The target is a dynein light chain from Alveolata: MTERNVTWVVCEMDQDMKNDVEQQVNRAIDQKETEKEISEYIKSFFDKKYSPNWHCVVGKHFASYVTYTSKHYIFFYIGQMAILLYKL

The starting binder is a nanobody: QVQLVESGGGLVRTGGSLRLSCAASGSGFRLFSAKWYRQAPGLQREWIATIKNSRMQFYASSVEGRFTGSRENEETVYLYLNNLEPEDTAVYYCEVKDKATRESYWGQGTQVTVSS

The site of interest on the target takes in the N-terminal stretch M1 to N5, helix residues I29, D30, Q31, E35 and I38 with the intervening loop at K32 and E33, strand residues G59, I78 and M81, and nearby loop residues K60, G79 and Q80. Numbering is sequential along each chain and follows no antibody scheme. All structures and binding effects here are computed; none comes from a laboratory measurement. Each step mutates the parent, the best design so far.

The first step is T50S+F58V, both in CDR2. The starting nanobody has no reliable placement on the target, so neither old residue has assignable contacts. Predicted affinity declines from the parent's. The variant cannot be placed either, leaving no structural explanation.

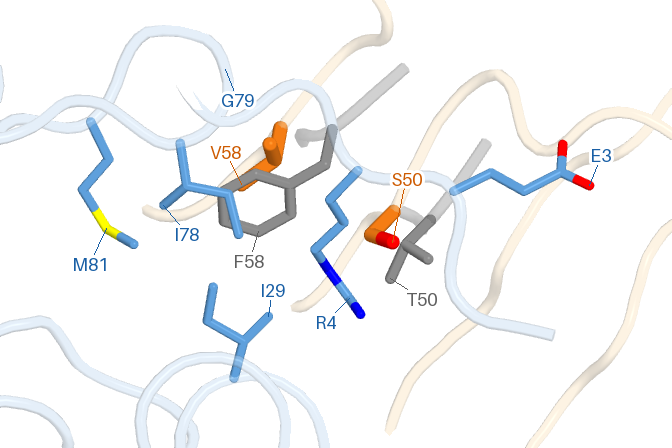
T50S and F58V near target R4, I29, I78 and G79, with old side chains gray, new ones orange and target residues blue. Throughout, dashed lines are the polar contacts of just the one model drawn; the discussion ignores those that don't recur across predictions.

Next, F32A+N53S+Y59R alters CDR1 and CDR2 of the same unplaced parent. The combination impairs predicted binding. Again no dependable complex emerges, and the loss cannot be traced to any one mutation.

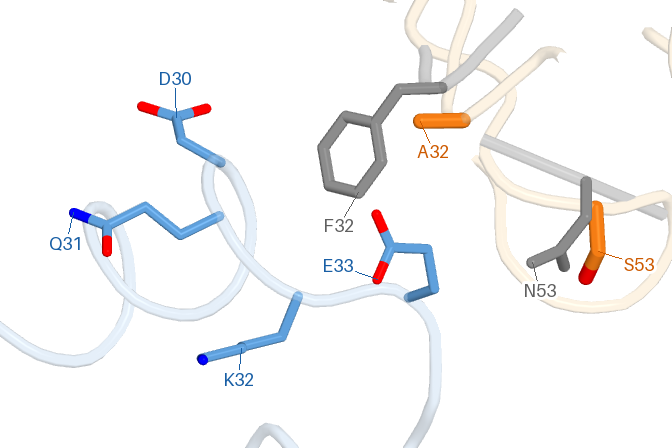
F32A and N53S with target D30, Q31, K32 and E33.

T50H+K97R changes a residue each in CDR2 and CDR3, still with no known contacts to lose. After these mutations, the binder is predicted to hold the target far more tightly, and it settles into a defined pose. H50 hydrogen-bonds to target R4 and rests against I29, while R97 bonds to the backbone of target D30. An imidazole offers more reach than threonine and combines polar atoms with a flat face, which may suit this mixed patch, though the two mutations share the credit. This variant becomes the parent.

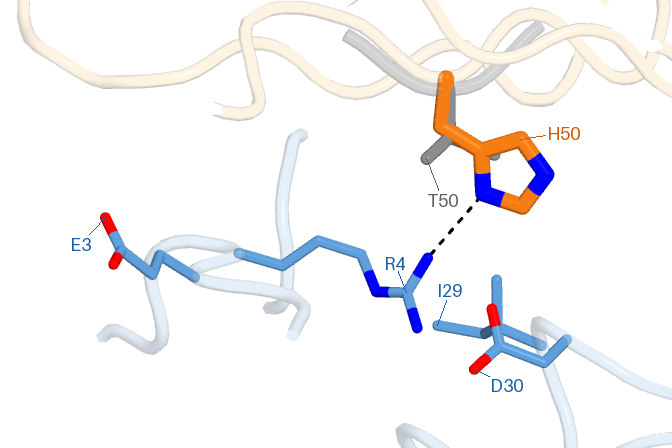
T50H with target E3, R4, I29 and D30.

H50T+K52R+R102K takes out that histidine, along with K52, which bonds to the backbone of target I29 and K32, and R102, which grazes target Q31. The substitutions sharply reduce predicted affinity, and the pose is no longer trustworthy. The other two swaps preserve charge, which makes H50 a suspect, although backbone bonding may demand lysine's particular geometry.

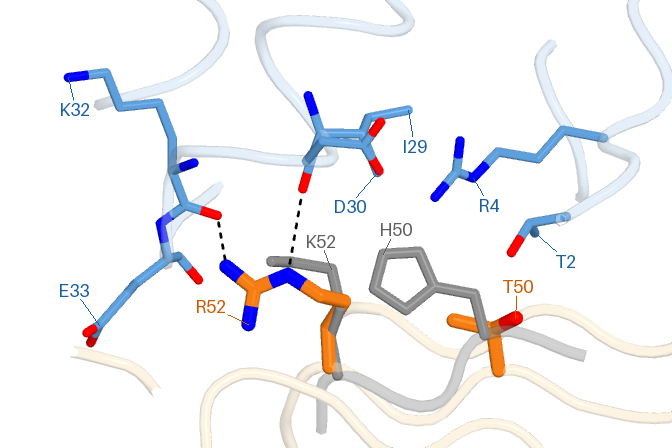
H50T and K52R with target R4, I29, D30 and K32.

In M56W+Y59T, the CDR2 methionine being replaced lies against target T34, I38 and M81, and the tyrosine only brushes target N5. The prediction is an impairment. W56 spreads over target I29, E35, I38, V58 and M81, but T59 makes no lasting contact, and binder R55 loses its backbone hydrogen bond to target K60. The bulky indole may gain surface at the cost of shifting its own loop.

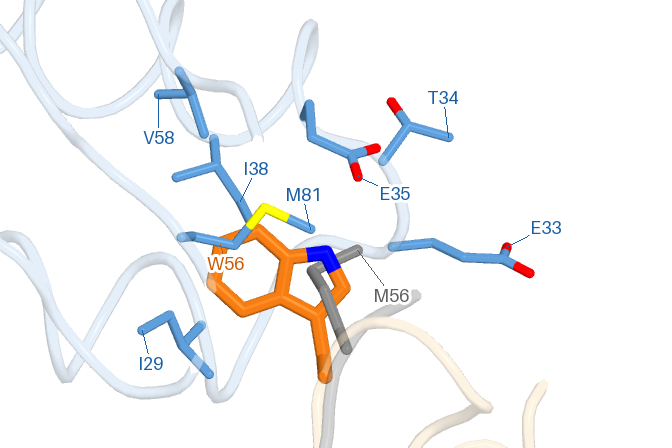
M56W with target I29, E35, I38, V58 and M81.

H50T+M56G removes the histidine at target R4 and I29 together with the methionine at T34, I38 and M81. The computed verdict is strongly destabilizing for binding. No credible pose survives, plausibly because two neighbouring patches lose their cover at once and glycine loosens CDR2.

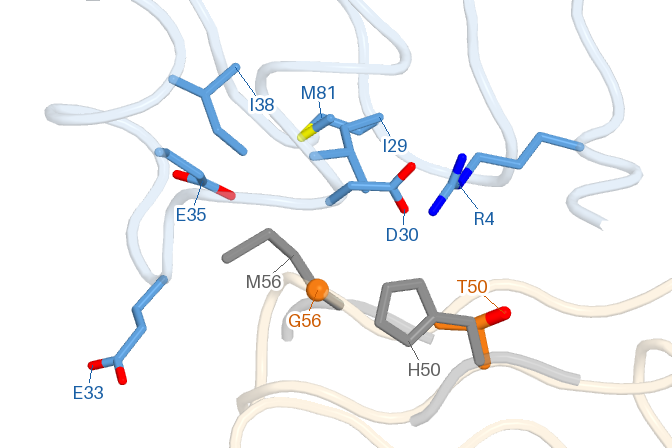
H50T and M56G with target R4, I29, I38 and M81.

R55T+M56Y+Q57T rewrites a run of CDR2. R55 has a salt bridge to target E35 and a backbone bond to K60, M56 covers target T34, I38 and M81, and Q57 has no steady partner. Predicted affinity improves over the parent, and all three are carried forward. Y56 takes over E35 with a hydrogen bond and lies against E35, K60, Q80 and M81. T55 leans on target K60, and T57 stays clear. Tyrosine probably suits this partly polar surface, and dropping arginine may ease repulsion from K60, but the effects are not separated.

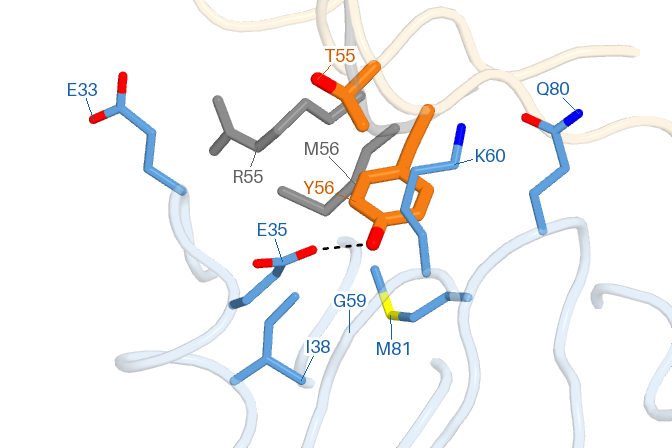
R55T and M56Y with target E35, K60, Q80 and M81.

K35R+Y59A tests a CDR1 lysine that hydrogen-bonds to target T2 and pairs with D30, while sitting close to the like charge of R4. Y59 still just reaches target N5. The pair weakens modelled binding. R35 keeps both the salt bridge and the unfavourable neighbour but loses T2, A59 touches nothing consistently, and binder H50 comes off target I29. The larger cation may crowd the histidine without relieving the repulsion.

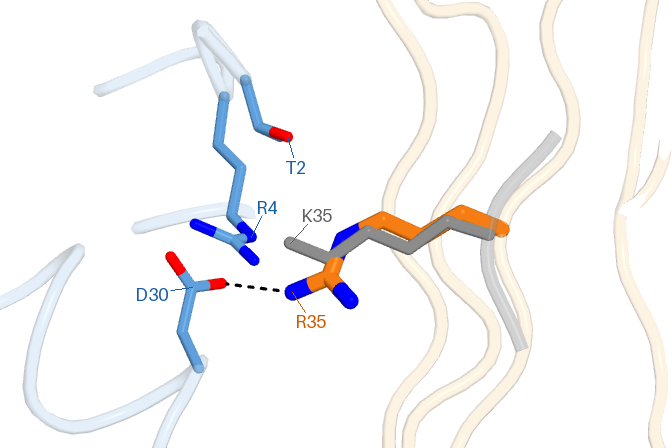
K35R with target T2, R4 and D30.

F58I+Y59A trims adjacent aromatics in CDR2. F58 nestles among target R4, I29, I78 and G79, whereas Y59 is marginal at N5. After the change, the binder is expected to hold on far more loosely, and its placement becomes uncertain. The previous step retains a pose with Y59A, so F58I is the likelier cause. A branched aliphatic side chain probably cannot fill the space of the flat ring.

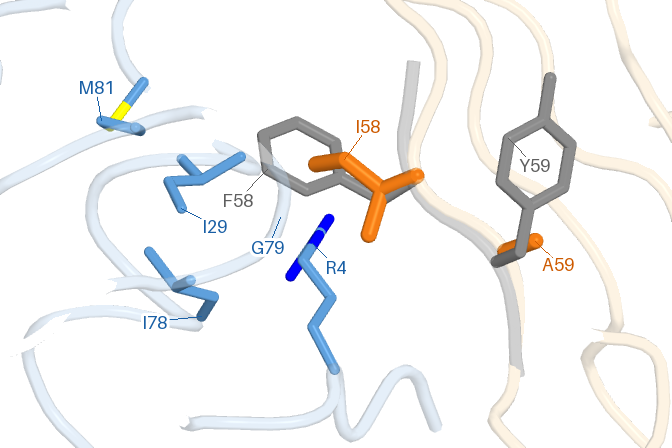
F58I and Y59A, laid onto the parent's pose, with target R4, I29, I78 and G79.

K52P+T55Y+Y56I replaces the lysine at the backbone of target I29 and K32, the threonine against K60, and the tyrosine bonded to E35. These substitutions greatly reduce predicted affinity, leaving no reliable complex. Neither proline nor isoleucine can supply the old side-chain hydrogen bonds, and proline may also distort CDR2.

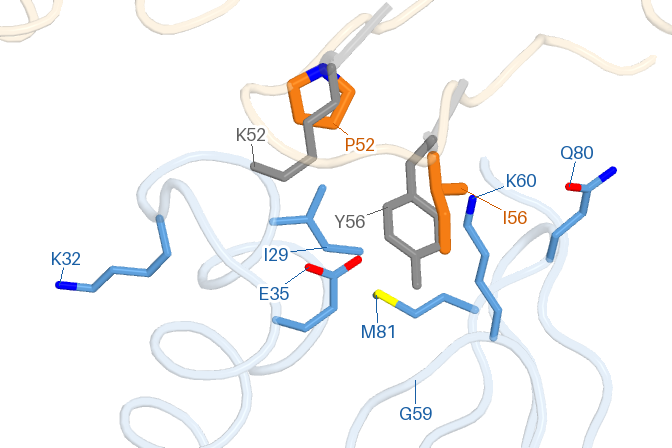
K52P and Y56I with target I29, K32, E35 and K60.

H50T+T55R+Y56M restores three starting residues, giving up the present contacts with target R4 and I29, with K60, and with E35, Q80 and M81. A large impairment is predicted, and the pose dissolves. R55 and M56 support a defined complex in an earlier parent that has H50, so suspicion again falls on losing the histidine.

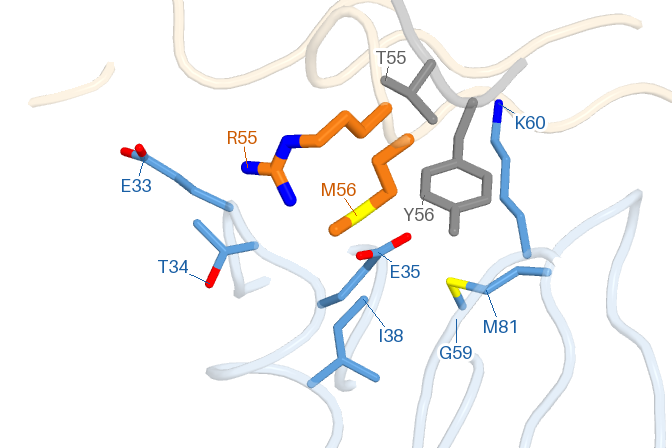
T55R and Y56M with target E35, I38, K60 and M81.

F32L+R97G changes a CDR1 ring that lies on target E33 and the CDR3 arginine bonded to the backbone of target D30. The modelled effect is destabilizing for binding, though the pose persists. L32 still meets E33, and binder K52 now does too, but G97 has no stable contact. The missing hydrogen bond or a more flexible CDR3 could account for the loss, as could the smaller residue in CDR1.

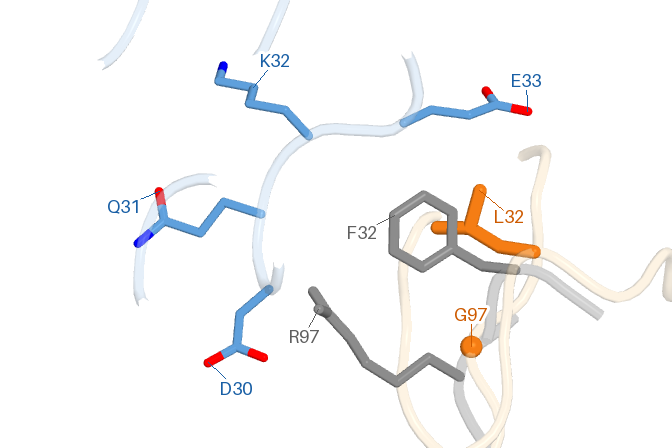
F32L and R97G with target D30, Q31, K32 and E33.

T55A+R97K+R102N alters the threonine against target K60 and the CDR3 arginines that, in this parent, bond to the backbone of target D30 and Q31. Predicted affinity declines. A55 makes a backbone hydrogen bond to K60 and binder K52 gains contact with target E33, but K97 merely skims D30 and N102 disengages. Those gains apparently do not repay the loss of CDR3's hold on the helix.

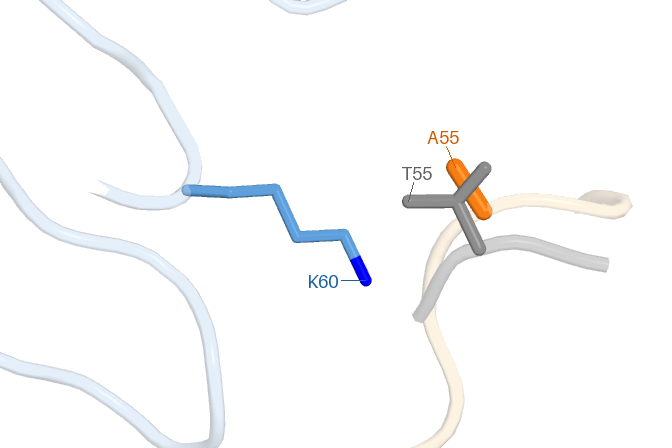
T55A with target K60.

T55V+Y56D+Y59P returns to CDR2, where T55 meets target K60, Y56 spans E35, K60, Q80 and M81, and Y59 grazes N5. The combination badly impairs predicted binding and cannot be placed with confidence. Aspartate would discard the ring and bring a negative charge toward target E35, and proline may disturb the backbone beside binder F58.

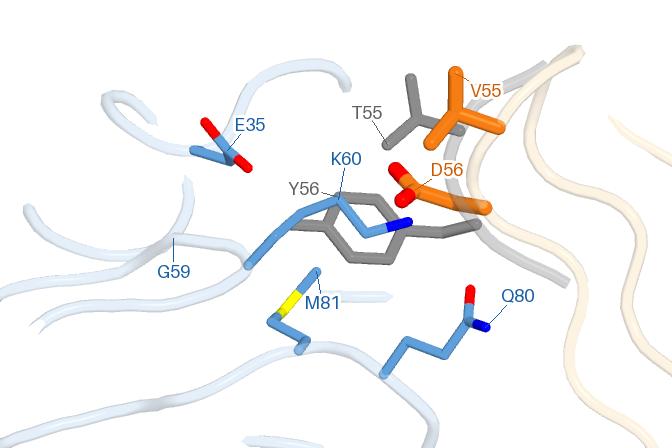
T55V and Y56D, laid onto the parent's pose, with target E35, K60, Q80 and M81.

L31I+H50T+R102G changes a CDR1 leucine with no regular contact, the histidine at target R4 and I29, and the arginine at target Q31. Afterwards the binder's predicted grip is much looser, with no settled pose. Since R102N leaves a pose intact and L31I is conservative, H50T is the most plausible cause.

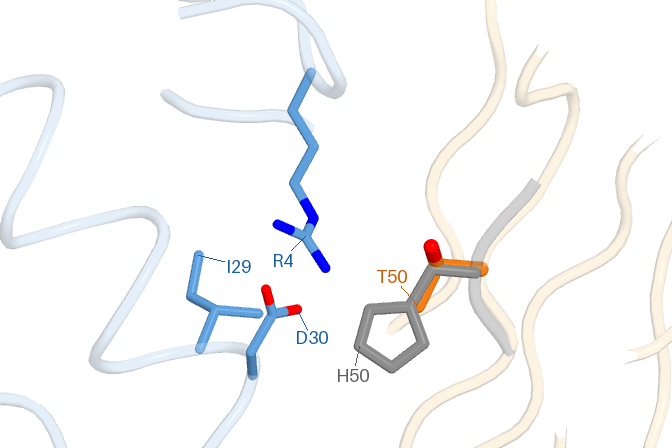
H50T with target R4, I29 and D30.

K35Y+Y59F+E103Q revisits the lysine that bonds to target T2 and D30 beside the positive R4. Y59 is peripheral at target N5, and E103 in CDR3 has no steady partner. The substitutions enhance predicted affinity, giving a new parent. Y35 hydrogen-bonds to D30 and lies against it, while F59 stays peripheral and Q103 stays free. Binder F32 gains target Q31, though R97 loses its bond to the D30 backbone. Engaging D30 without a positive charge next to R4 is an attractive explanation, but K35Y is not tested alone.

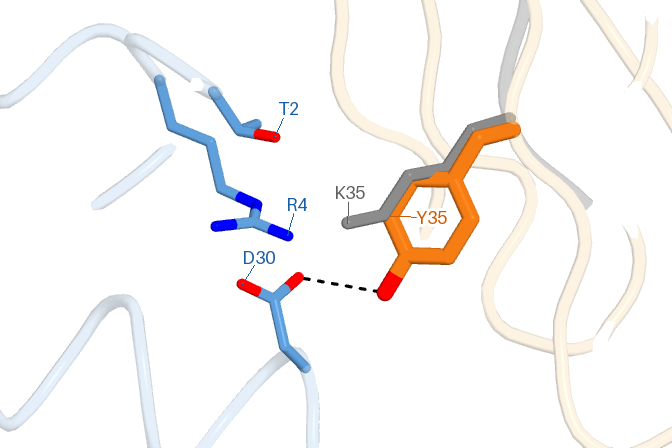
K35Y with target T2, R4 and D30.

F58K+K99R exchanges the ring seated among target R4, I29, I78 and G79, and a CDR3 lysine salt-bridged to target E33. The calculation points to a severe impairment, with no dependable pose. Arginine could in principle keep the salt bridge, whereas K58 would put a charge among isoleucines and next to R4, so that mutation probably does more harm.

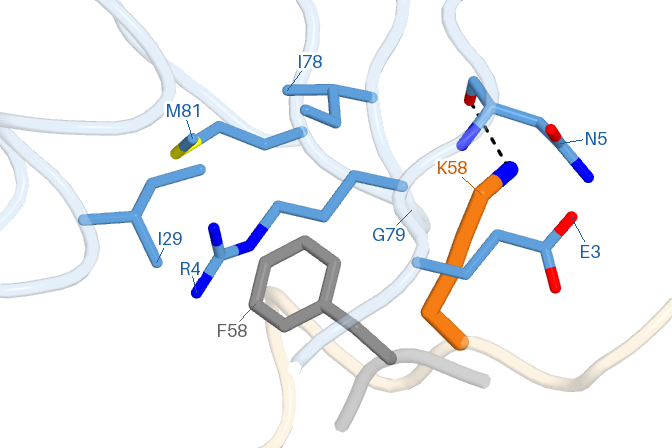
F58K with target R4, I29, I78 and G79.

Y35K+H50T+Y56M reverts the residues that hydrogen-bond to target D30, R4 and E35, respectively. The predicted result is strongly destabilizing for binding. The complex loses definition, as it does in every variant carrying H50T, although losing both tyrosines probably contributes here.

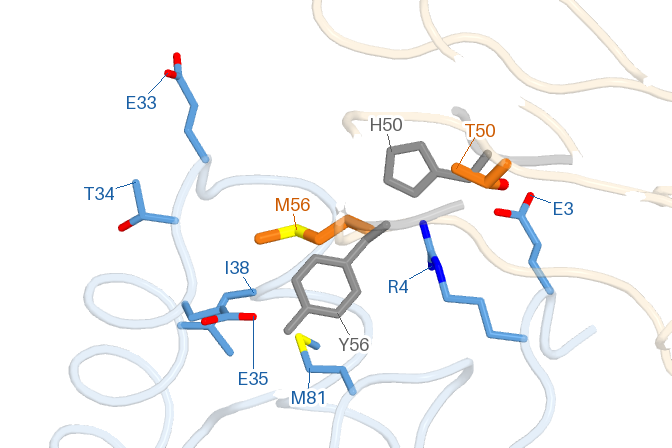
H50T and Y56M with target R4, E35, I38 and M81.

K52Y+T55L+Y56H replaces the lysine bonded to the backbone of target I29 and K32, the threonine that now both touches K60 and bonds to it through the backbone, and the tyrosine across E35, K60, Q80 and M81. Predicted affinity falls far below the parent's, yet the pose holds. Y52 contacts target I29, K32, E33, I38 and M81 and bonds to the backbone of K32 and T34. L55 keeps only the backbone bond, and H56 retains the E35 bond but lets go of Q80. Binder F32 and K99 add contact with target D30 and E33, respectively. These contacts do not readily explain so large a loss, though K52's charge and its bond to I29 may matter.

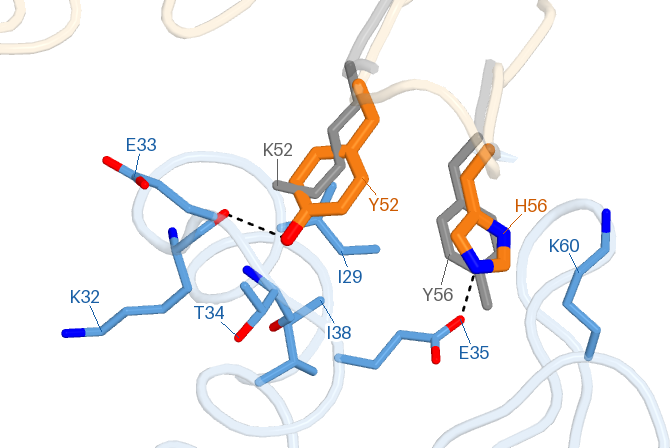
K52Y and Y56H with target I29, K32, T34, E35 and K60.

The best design overall is the one reached with K35Y+Y59F+E103Q, which also inherits T50H+K97R and R55T+M56Y+Q57T. It is predicted to bind far better than the start, through a confidently modelled interface.

Its sequence is: QVQLVESGGGLVRTGGSLRLSCAASGSGFRLFSAYWYRQAPGLQREWIAHIKNSTYTFFASSVEGRFTGSRENEETVYLYLNNLEPEDTAVYYCEVRDKATRQSYWGQGTQVTVSS

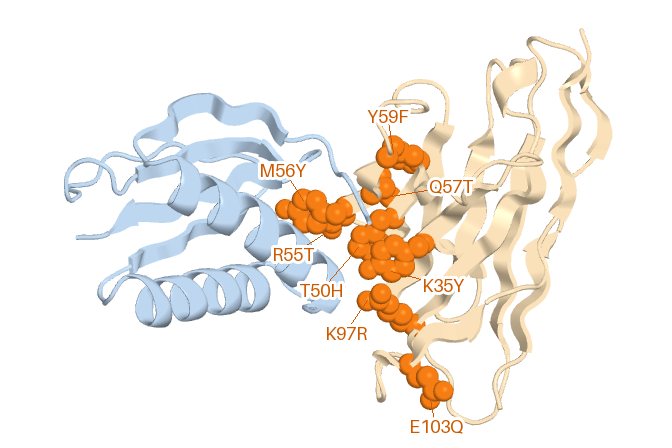
The whole final complex, with the target pale blue, the binder pale orange and side chains that differ from the start as orange spheres.

For this target, the predictions favor an interface centred on CDR2. They want H50 bonding to target R4 beside I29, a flat hydrophobic ring at binder position 58 against target I29, I78 and G79, and a tyrosine at 56 that bonds to target E35 while covering K60, Q80 and M81. Lysine at 52 serves the target backbone at I29 and K32, and threonine fits at 55 beside target K60. In CDR1, they favor a neutral, hydrogen-bonding ring at 35 for target D30, with F32 lying along target Q31 to E33. CDR3 supplies long basic side chains, K99 for target E33 and R102 for the Q31 backbone, while R97 is retained without a steady final contact. From the framework, W47 lies on target T2 to R4 and E64 bonds to N5, though neither is varied.

The predictions argue against threonine at binder position 50, losing the ring at 58, a cation at 35 or 58 near target R4, an acid at 56 near target E35, prolines in CDR2, and shortening the CDR3 arginines. Extra contact from a bulky residue at 52 or 56 is no guarantee of better predicted binding. Because every step combines mutations, each of these single-position preferences remains an inference.